The target was a bacterial response regulator receiver domain protein (CheY-like).

Target sequence: MKSRILVVDDESMIRSMLRQVLESDGYEVYEASDGMAAQNIYREEPFDVIITDLAMPERNGLEVIDEVSRSFPHVKIIAMSANASGGGGVDLASARNKGAHRTFPKPFGMGDLKNAVKALLA

Starting minibinder sequence: SEFDEAVLREVSREFDVVAERLLREAGFDDLDDEDLEELLDDIFDEVMDYVWEEALEQKWSAHLMREVIDLVQRRIRRYARQ

Backbone model:
Amino acid sequence: MKSRILVVDDESMIRSMLRQVLESDGYEVYEASDGMAAQNIYREEPFDVIITDLAMPERNGLEVIDEVSRSFPHVKIIAMSANASGGGGVDLASARNKGAHRTFPKPFGMGDLKNAVKALLA
Amino acid sequence: SEFDEAVLREVSREFDVVAERLLREAGFDDLDDEDLEELLDDIFDEVMDYVWEEALEQKWSAHLMREVIDLVQRRIRRYARQ
Repeated sequence: MKSRILVVDDESMIRSMLRQVLESDGYEVYEASDGMAAQNIYREEPFDVIITDLAMPERNGLEVIDEVSRSFPHVKIIAMSANASGGGGVDLASARNKGAHRTFPKPFGMGDLKNAVKALLA
Repeated sequence: SEFDEAVLREVSREFDVVAERLLREAGFDDLDDEDLEELLDDIFDEVMDYVWEEALEQKWSAHLMREVIDLVQRRIRRYARQ
């Protein structure tokens, strides 16, 4: 039974990279290119982990985190910061306040991400 | 493309550099299966850190990223078999 991960990021290169890396670790990976697409997905299907960028052009990642943490409390949340204003630390602090279980400034160590996912699912 | 091919060659070189260094640091004598698996994970992670920074700096396509990751994973599997 594979754990289900939703990756939300508006950059297709980043989504492709994370999908391949996480699939090689045995996870079932789903993608969304923005917060509204993510919303349509996580409201209809269960996920174990959502990995979301914060600085998305439509509904931002803080709104995703806020809704997921309140409405789907068993889902683990990892936030990534694309530093839209140079304040990645501020955005990540807000993500933690909204319910993110882990936060990563981009670029981050791939081993650190993989370890965080494994730890959250343990 | 000519750019993509150059990237794949550079990643292959970086893989070899990282792998040789980490294998040397671990010592080849008496590596058991668990030690080898951990070493291969370390090689993968370090190479992927290089890959991501290059991809962001040079704005790689999703297609190129897929090809690069496939290359790295094939190289890892080759080391696993000796």

All structures and outcomes described here were predicted by computation, and none was measured in the laboratory.

In the first round, L56M+Q73F greatly improved predicted binding and gave the new working design. In binder helix 3, Gln73 had only grazed target Gln20 and Ser24, whereas Phe73 packed against Ser24. In helix 2, Leu56 had rested on target Pro107, while Met56 just reached Met13. Binder Trp52 gained contact with target Ile14, Asp45 exchanged its Gly111 packing and Lys114 salt bridge for a hydrogen bond to the Gly111 backbone, and Asp49 lost its bond to the Met110 backbone. The added aromatic packing may have outweighed these losses, although neither mutation was tested alone.

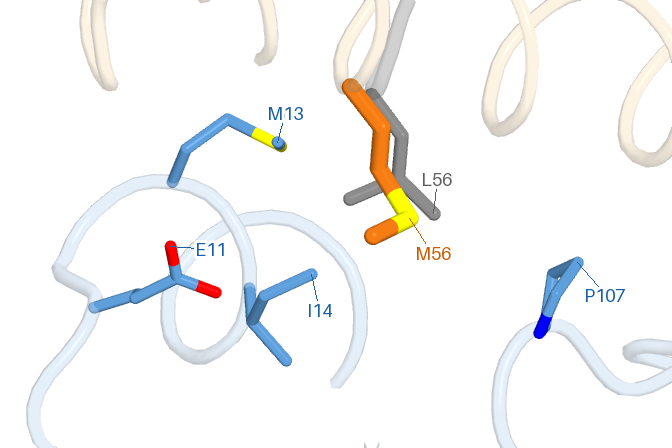
L56M, with the old side chain in gray, the new one in orange, and target Glu11, Met13, Ile14 and Pro107 in blue. The close-ups each come from a single predicted structure, whose polar contacts are dashed; the text counts only contacts that most of the models share.

M56F+R66K+I69M reduced predicted binding sharply in round 2. Binder Arg66 had packed on target Gln20 and made a backbone hydrogen bond to it, but Lys66 scarcely touched it, and Asp70 also lost its bond there. Met69 lacked the contact of Ile69 with target Met17, and Phe56 found only glancing contacts. New packing by binder Met65 and Phe73 apparently could not compensate.

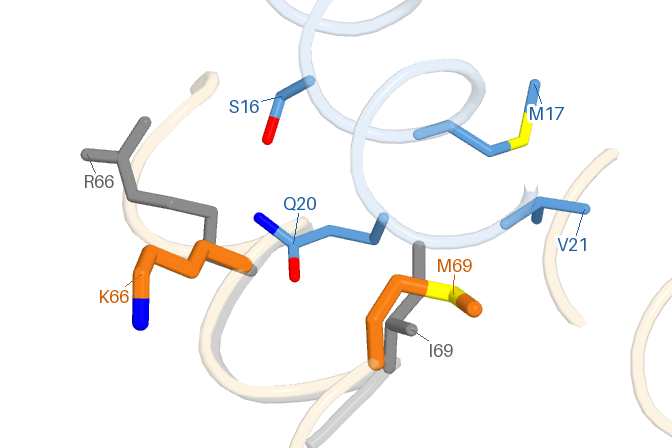
I69M and R66K beside target Ser16, Met17, Gln20 and Val21.

Round 3 introduced F44Y+S61D+F73M, and predicted binding was greatly reduced. The mutations added a hydroxyl to the ring lying on target Val21, put a charge in the binder loop near target Met13, and removed the ring on Ser24. Polar groups may suit those hydrophobic neighbours poorly, but no reliable complex emerged to show this.

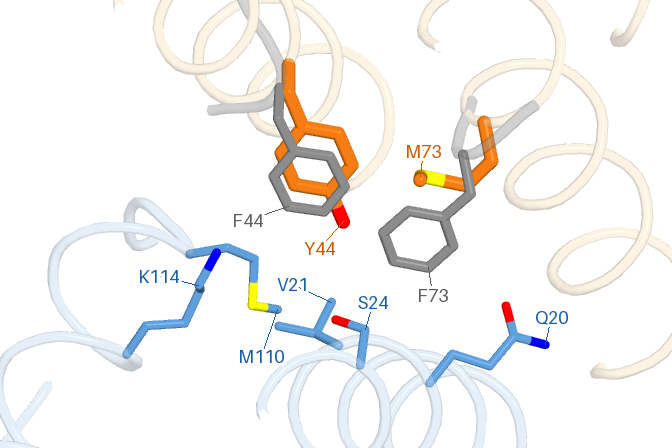
F44Y and F73M with target Gln20, Val21, Ser24, Met110 and Lys114.

A large reduction in predicted binding followed A55G+F73L in round 4. Without its methyl group, binder position 55 nearly lost touch with target Met13, although Met56 now packed there. Leu73 still reached target Ser24. Glycine may have destabilised helix 2, and leucine may have covered the surface less well than a flat ring.

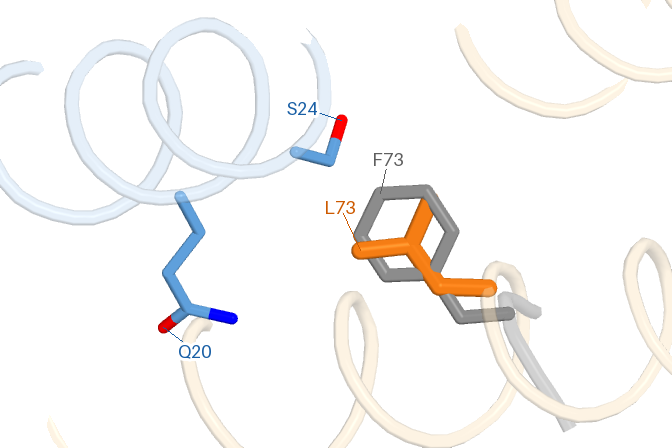
F73L next to target Gln20 and Ser24.

In round 5, D45N+R66E reduced predicted binding. Binder Asn45 hydrogen-bonded to target Lys114 instead of the Gly111 backbone, and Glu66 to Ser16 instead of Gln20. Binder Asp41 and Asp49 gained polar contacts, but Trp52 left target Ile14 and Asp70 released Gln20. The new interactions seemed to be worth less than the old.

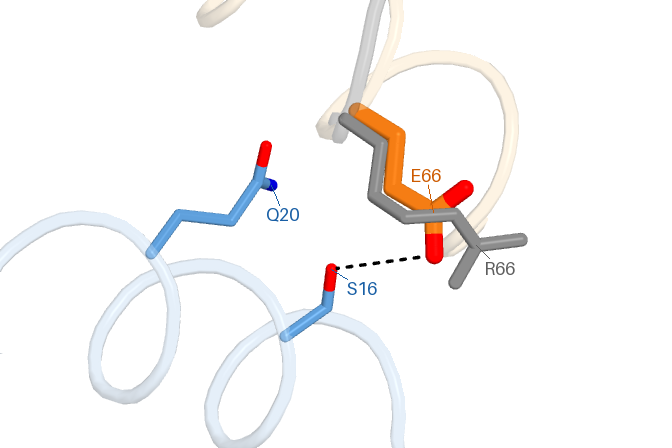
R66E with target Ser16 and Gln20.

Predicted binding was improved by L23R+D41E+F73Y in round 6, and all three mutations were carried forward. Binder Tyr73 lay against target Ser24 as phenylalanine had, while positions 23, in helix 1, and 41, in helix 2, made no lasting target contact before or after. The contacts did not explain the gain.

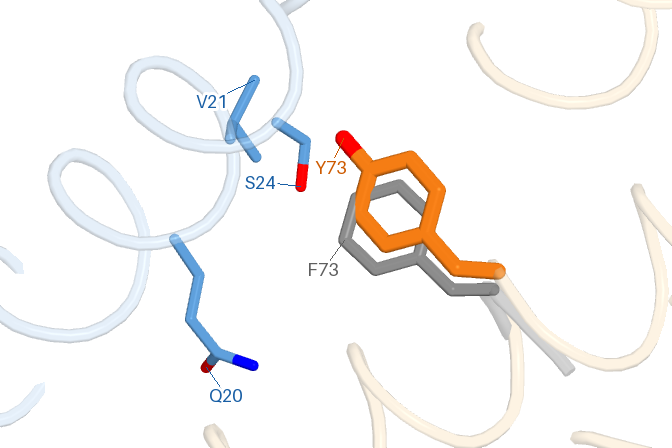
F73Y near target Gln20, Val21 and Ser24.

With S61L+I69M+D70E, round 7 saw predicted binding greatly reduced. In the working design, Ser61 skimmed target Met13, Ile69 packed on Met17 and Gln20, and Asp70 hydrogen-bonded to Gln20. Each replacement was longer and may have crowded this patch, though the variant could not be placed with confidence.

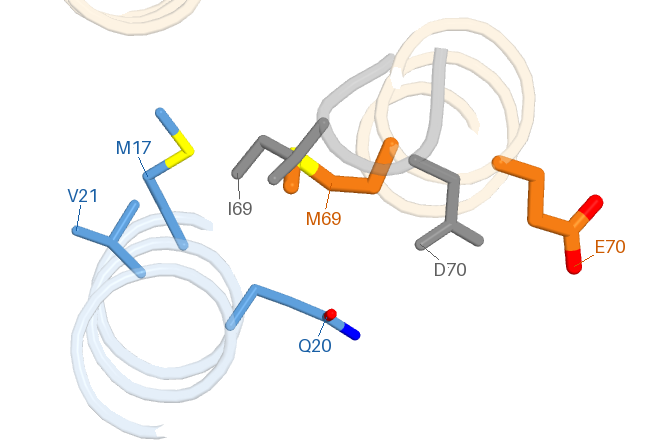
I69M and D70E beside target Met17, Gln20 and Val21.

D49N+W60T+Y73H, in round 8, strongly reduced predicted binding and left the binding mode uncertain. Binder Asp49 had lightly touched the target loop at Phe108 and Gly109 and the adjoining Met110, Trp60 had brushed Met13, and Tyr73 had covered Ser24. Possible costs included losing a negative charge near the start of a target helix and a bulky support in the binder loop.

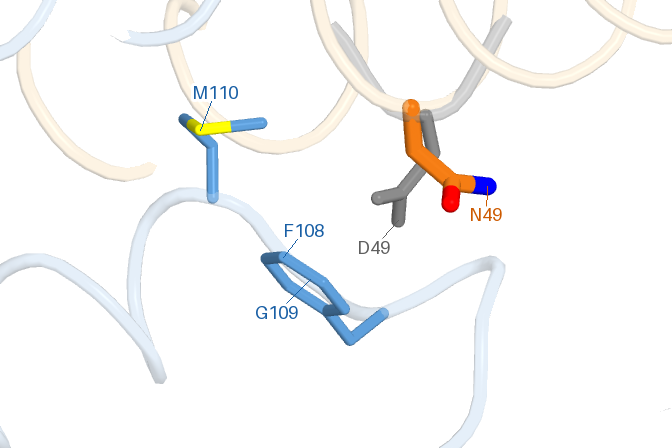
D49N laid onto the earlier design's pose, with target Phe108, Gly109 and Met110.

Round 9 tested R66D+I69M, which reduced predicted binding. Binder Asp66 formed hydrogen bonds to target Ser16 and Gln20 and a salt bridge to Arg19, but lacked the arginine's packing on Gln20. Binder position 69 lost target Met17, Phe44 lost Val21, and Asp70 lost its bond to Gln20. Surface polar contacts compete with water and probably did not repay the lost packing.

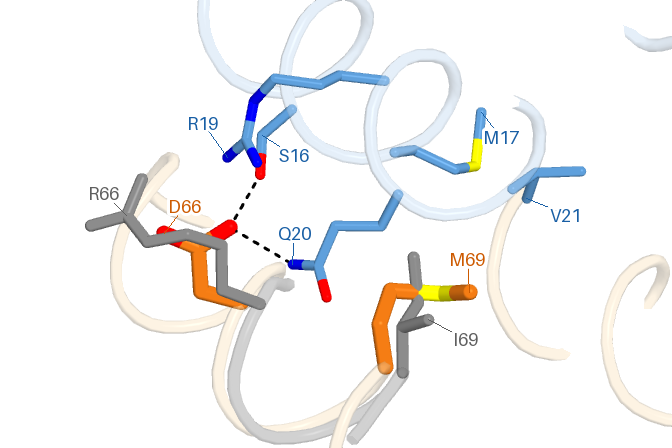
R66D and I69M with target Ser16, Met17, Arg19, Gln20 and Val21.

Predicted binding was much reduced by A62L+M65A+Y73L in round 10. Binder Leu62 stayed on target Ser12, but Ala65 kept only Met13 and no longer reached Met17, and Leu73 came off Ser24. The binder shifted, with its Met48 moving from target Met17 to Val21 and its Trp52 leaving Lys106. Redistributing bulk along helix 3 probably upset the seating of both helices.

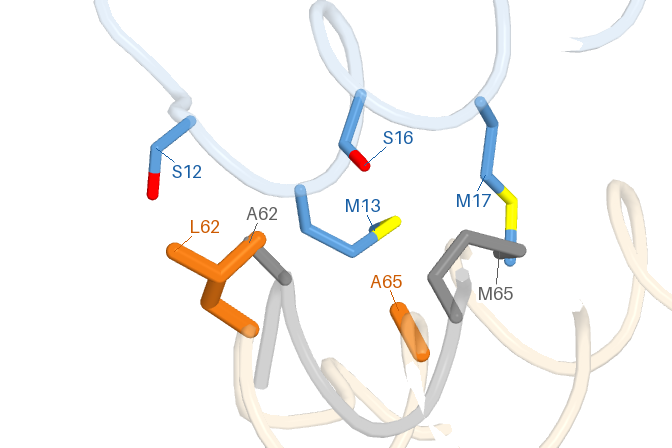
A62L and M65A against target Ser12, Met13, Ser16 and Met17.

In round 11, S61L+D70N greatly reduced predicted binding. The binder loop again received leucine near target Met13, and the carboxylate bonded to target Gln20 became an amide, usually a weaker acceptor. With no dependable structure, the cause remained open.

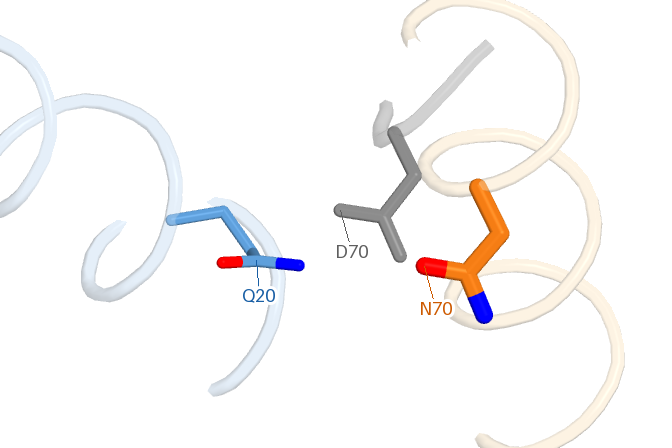
D70N and target Gln20.

S61D+M65F brought a steep reduction in predicted binding in round 12, again without a trustworthy complex. The flexible binder Met65 had lain across target Met13 and Met17, where a rigid ring might fit badly. Alternatively, the binder loop may have needed serine at 61, since every variant replacing it fared poorly.

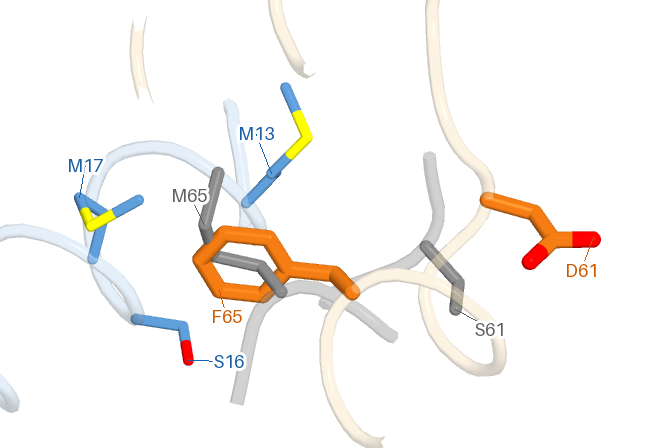
M65F and S61D near target Met13, Ser16 and Met17.

Round 13, W52F+I69V, improved predicted binding, and the variant became the working design. Binder Phe52 kept the tryptophan's contacts with target Ile14, Met17, Lys106, Pro107 and Phe108, giving up Met110, while Val69 kept Gln20 but not Met17. Binder Asp45 returned to packing on target Gly111 and pairing with Lys114, and Asp49 regained its bond to the Met110 backbone. The smaller side chains may have let helix 2 settle more favourably, but their contributions could not be separated.

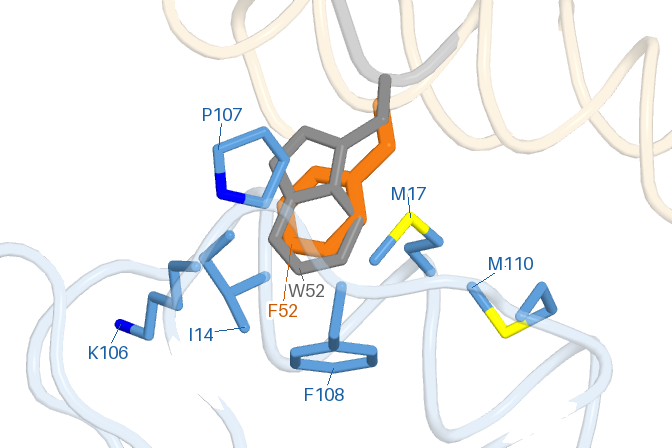
W52F among target Ile14, Met17, Lys106, Pro107, Phe108 and Met110.

After D45Q+M56W in round 14, predicted binding was greatly reduced and the binder's placement was unclear. Glutamine could not reproduce the salt bridge from binder Asp45 to target Lys114. Met56 by then rested on target Lys106 and Pro107, where tryptophan may have been too bulky.

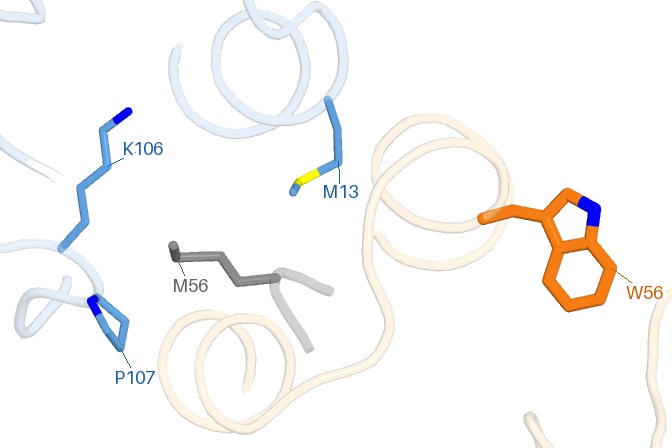
M56W laid onto the earlier design's pose, with target Met13, Lys106 and Pro107.

M48N+D70L severely reduced predicted binding in round 15. Binder Met48, which had packed on target Met17 and Met110, became short and polar, while Asp70 lost the means to hydrogen-bond to target Gln20. Both were plausible chemical mismatches, although no convincing complex was available to examine.

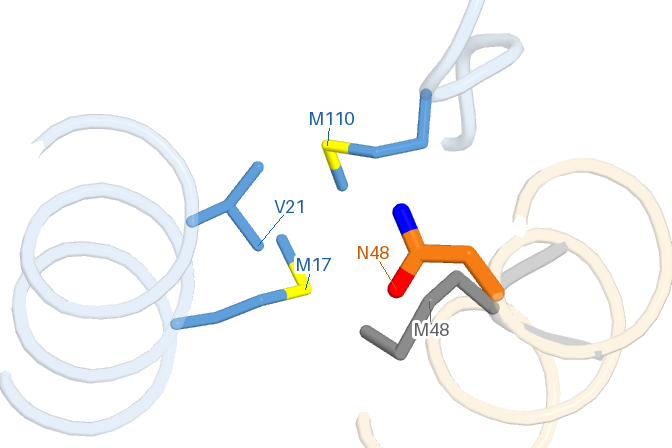
M48N laid onto the earlier design's pose, with target Met17, Val21 and Met110.

In round 16, predicted binding was greatly reduced by F28A+F52Q+V69I, and no reliable pose resulted. Isoleucine at binder position 69 had been tolerated earlier, so a likelier cause was the polar glutamine replacing the ring between target Ile14, Met17 and Phe108. Binder Phe28, in a loop without stable target contact, may also have supported the fold.

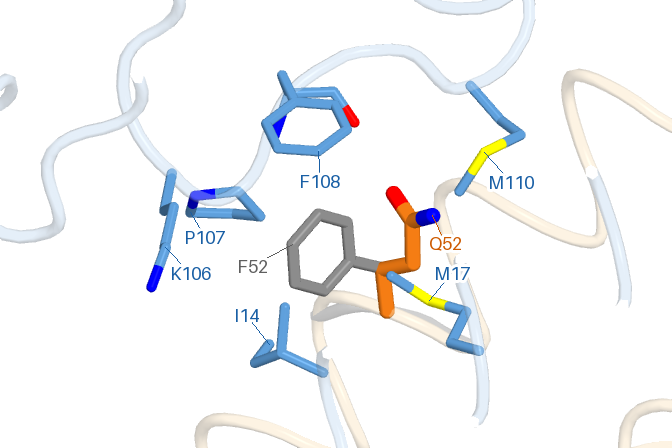
F52Q laid onto the earlier design's pose, with target Ile14, Met17, Lys106, Pro107, Phe108 and Met110.

Round 17 combined F44R+D45Q+E53V and reduced predicted binding heavily. Binder Phe44 had packed on target Val21, Asp45 had paired with Lys114, and Glu53 had grazed Pro107. The new arrangement was unresolved, but a more positive helix 2 lacking that ring would be expected to suit both Val21 and Lys114 poorly.

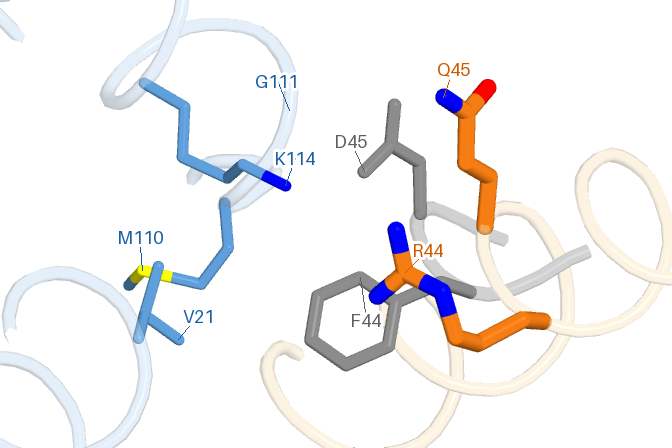
D45Q and F44R with target Val21, Met110, Gly111 and Lys114.

R66D+Y73K reduced predicted binding in round 18. Binder Asp66 hydrogen-bonded to target Ser16 and Gln20, and Lys73 kept the bond to Ser24 that Tyr73 by then made, but neither packed as its predecessor had. Binder Asp70 lost its bond to Gln20, as with every replacement of Arg66. Extra packing of binder Asp49 and Glu53 on target Gly109 and Pro107 was apparently insufficient.

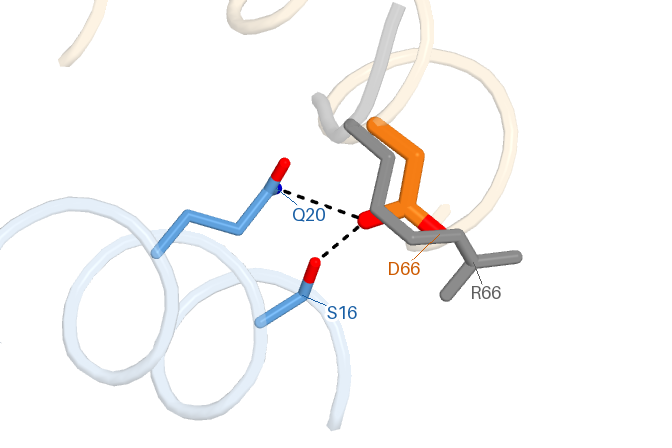
R66D beside target Ser16 and Gln20.

The best design overall was that of round 13. It carried L23R+D41E+W52F+L56M+I69V+Q73Y relative to the start, with greatly improved predicted binding and a confidently modelled interface.

Final sequence: SEFDEAVLREVSREFDVVAERLRREAGFDDLDDEDLEELLEDIFDEVMDYVFEEAMEQKWSAHLMREVVDLVYRRIRRYARQ

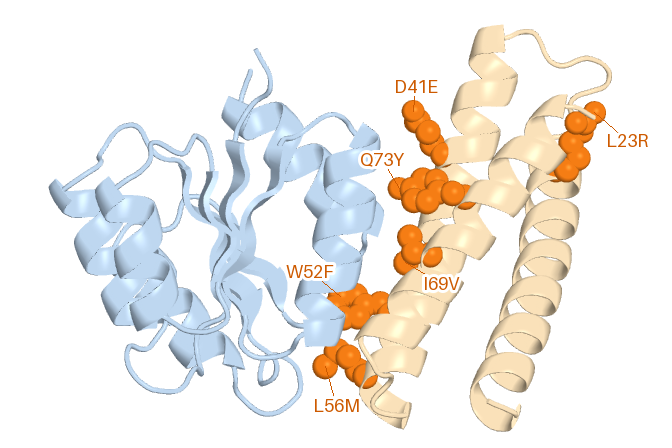
The final complex, with the target in pale blue, the binder in pale orange and side chains that differ from the start as orange spheres.

Because mutations always came in combination, the preferences at single positions remained inferences. On binder helix 2, the predictions favoured a hydrophobic face centred on an aromatic residue at 52, phenylalanine in the best design, against target Ile14, Met17 and the Lys106 to Phe108 loop. Around it, binder Phe44 met target Val21, Met48 met Met17 and Met110, Ala55 met Met13, and Met56 lay on the loop. Aspartates at 45 and 49 engaged target Lys114 and the Met110 backbone.

On helix 3, the predictions favoured a small Ala62 on target Ser12, a flexible Met65 across Met13 and Met17, and Arg66, a branched residue at 69 and Asp70 around Gln20, with tyrosine or phenylalanine at 73 over Ser24. They disfavoured polar residues at binder positions 44, 48 and 52, large rings at 56 and 65, methionine at 69, replacement of Ser61, Asp45 or Asp70, and trading packing for additional surface hydrogen bonds.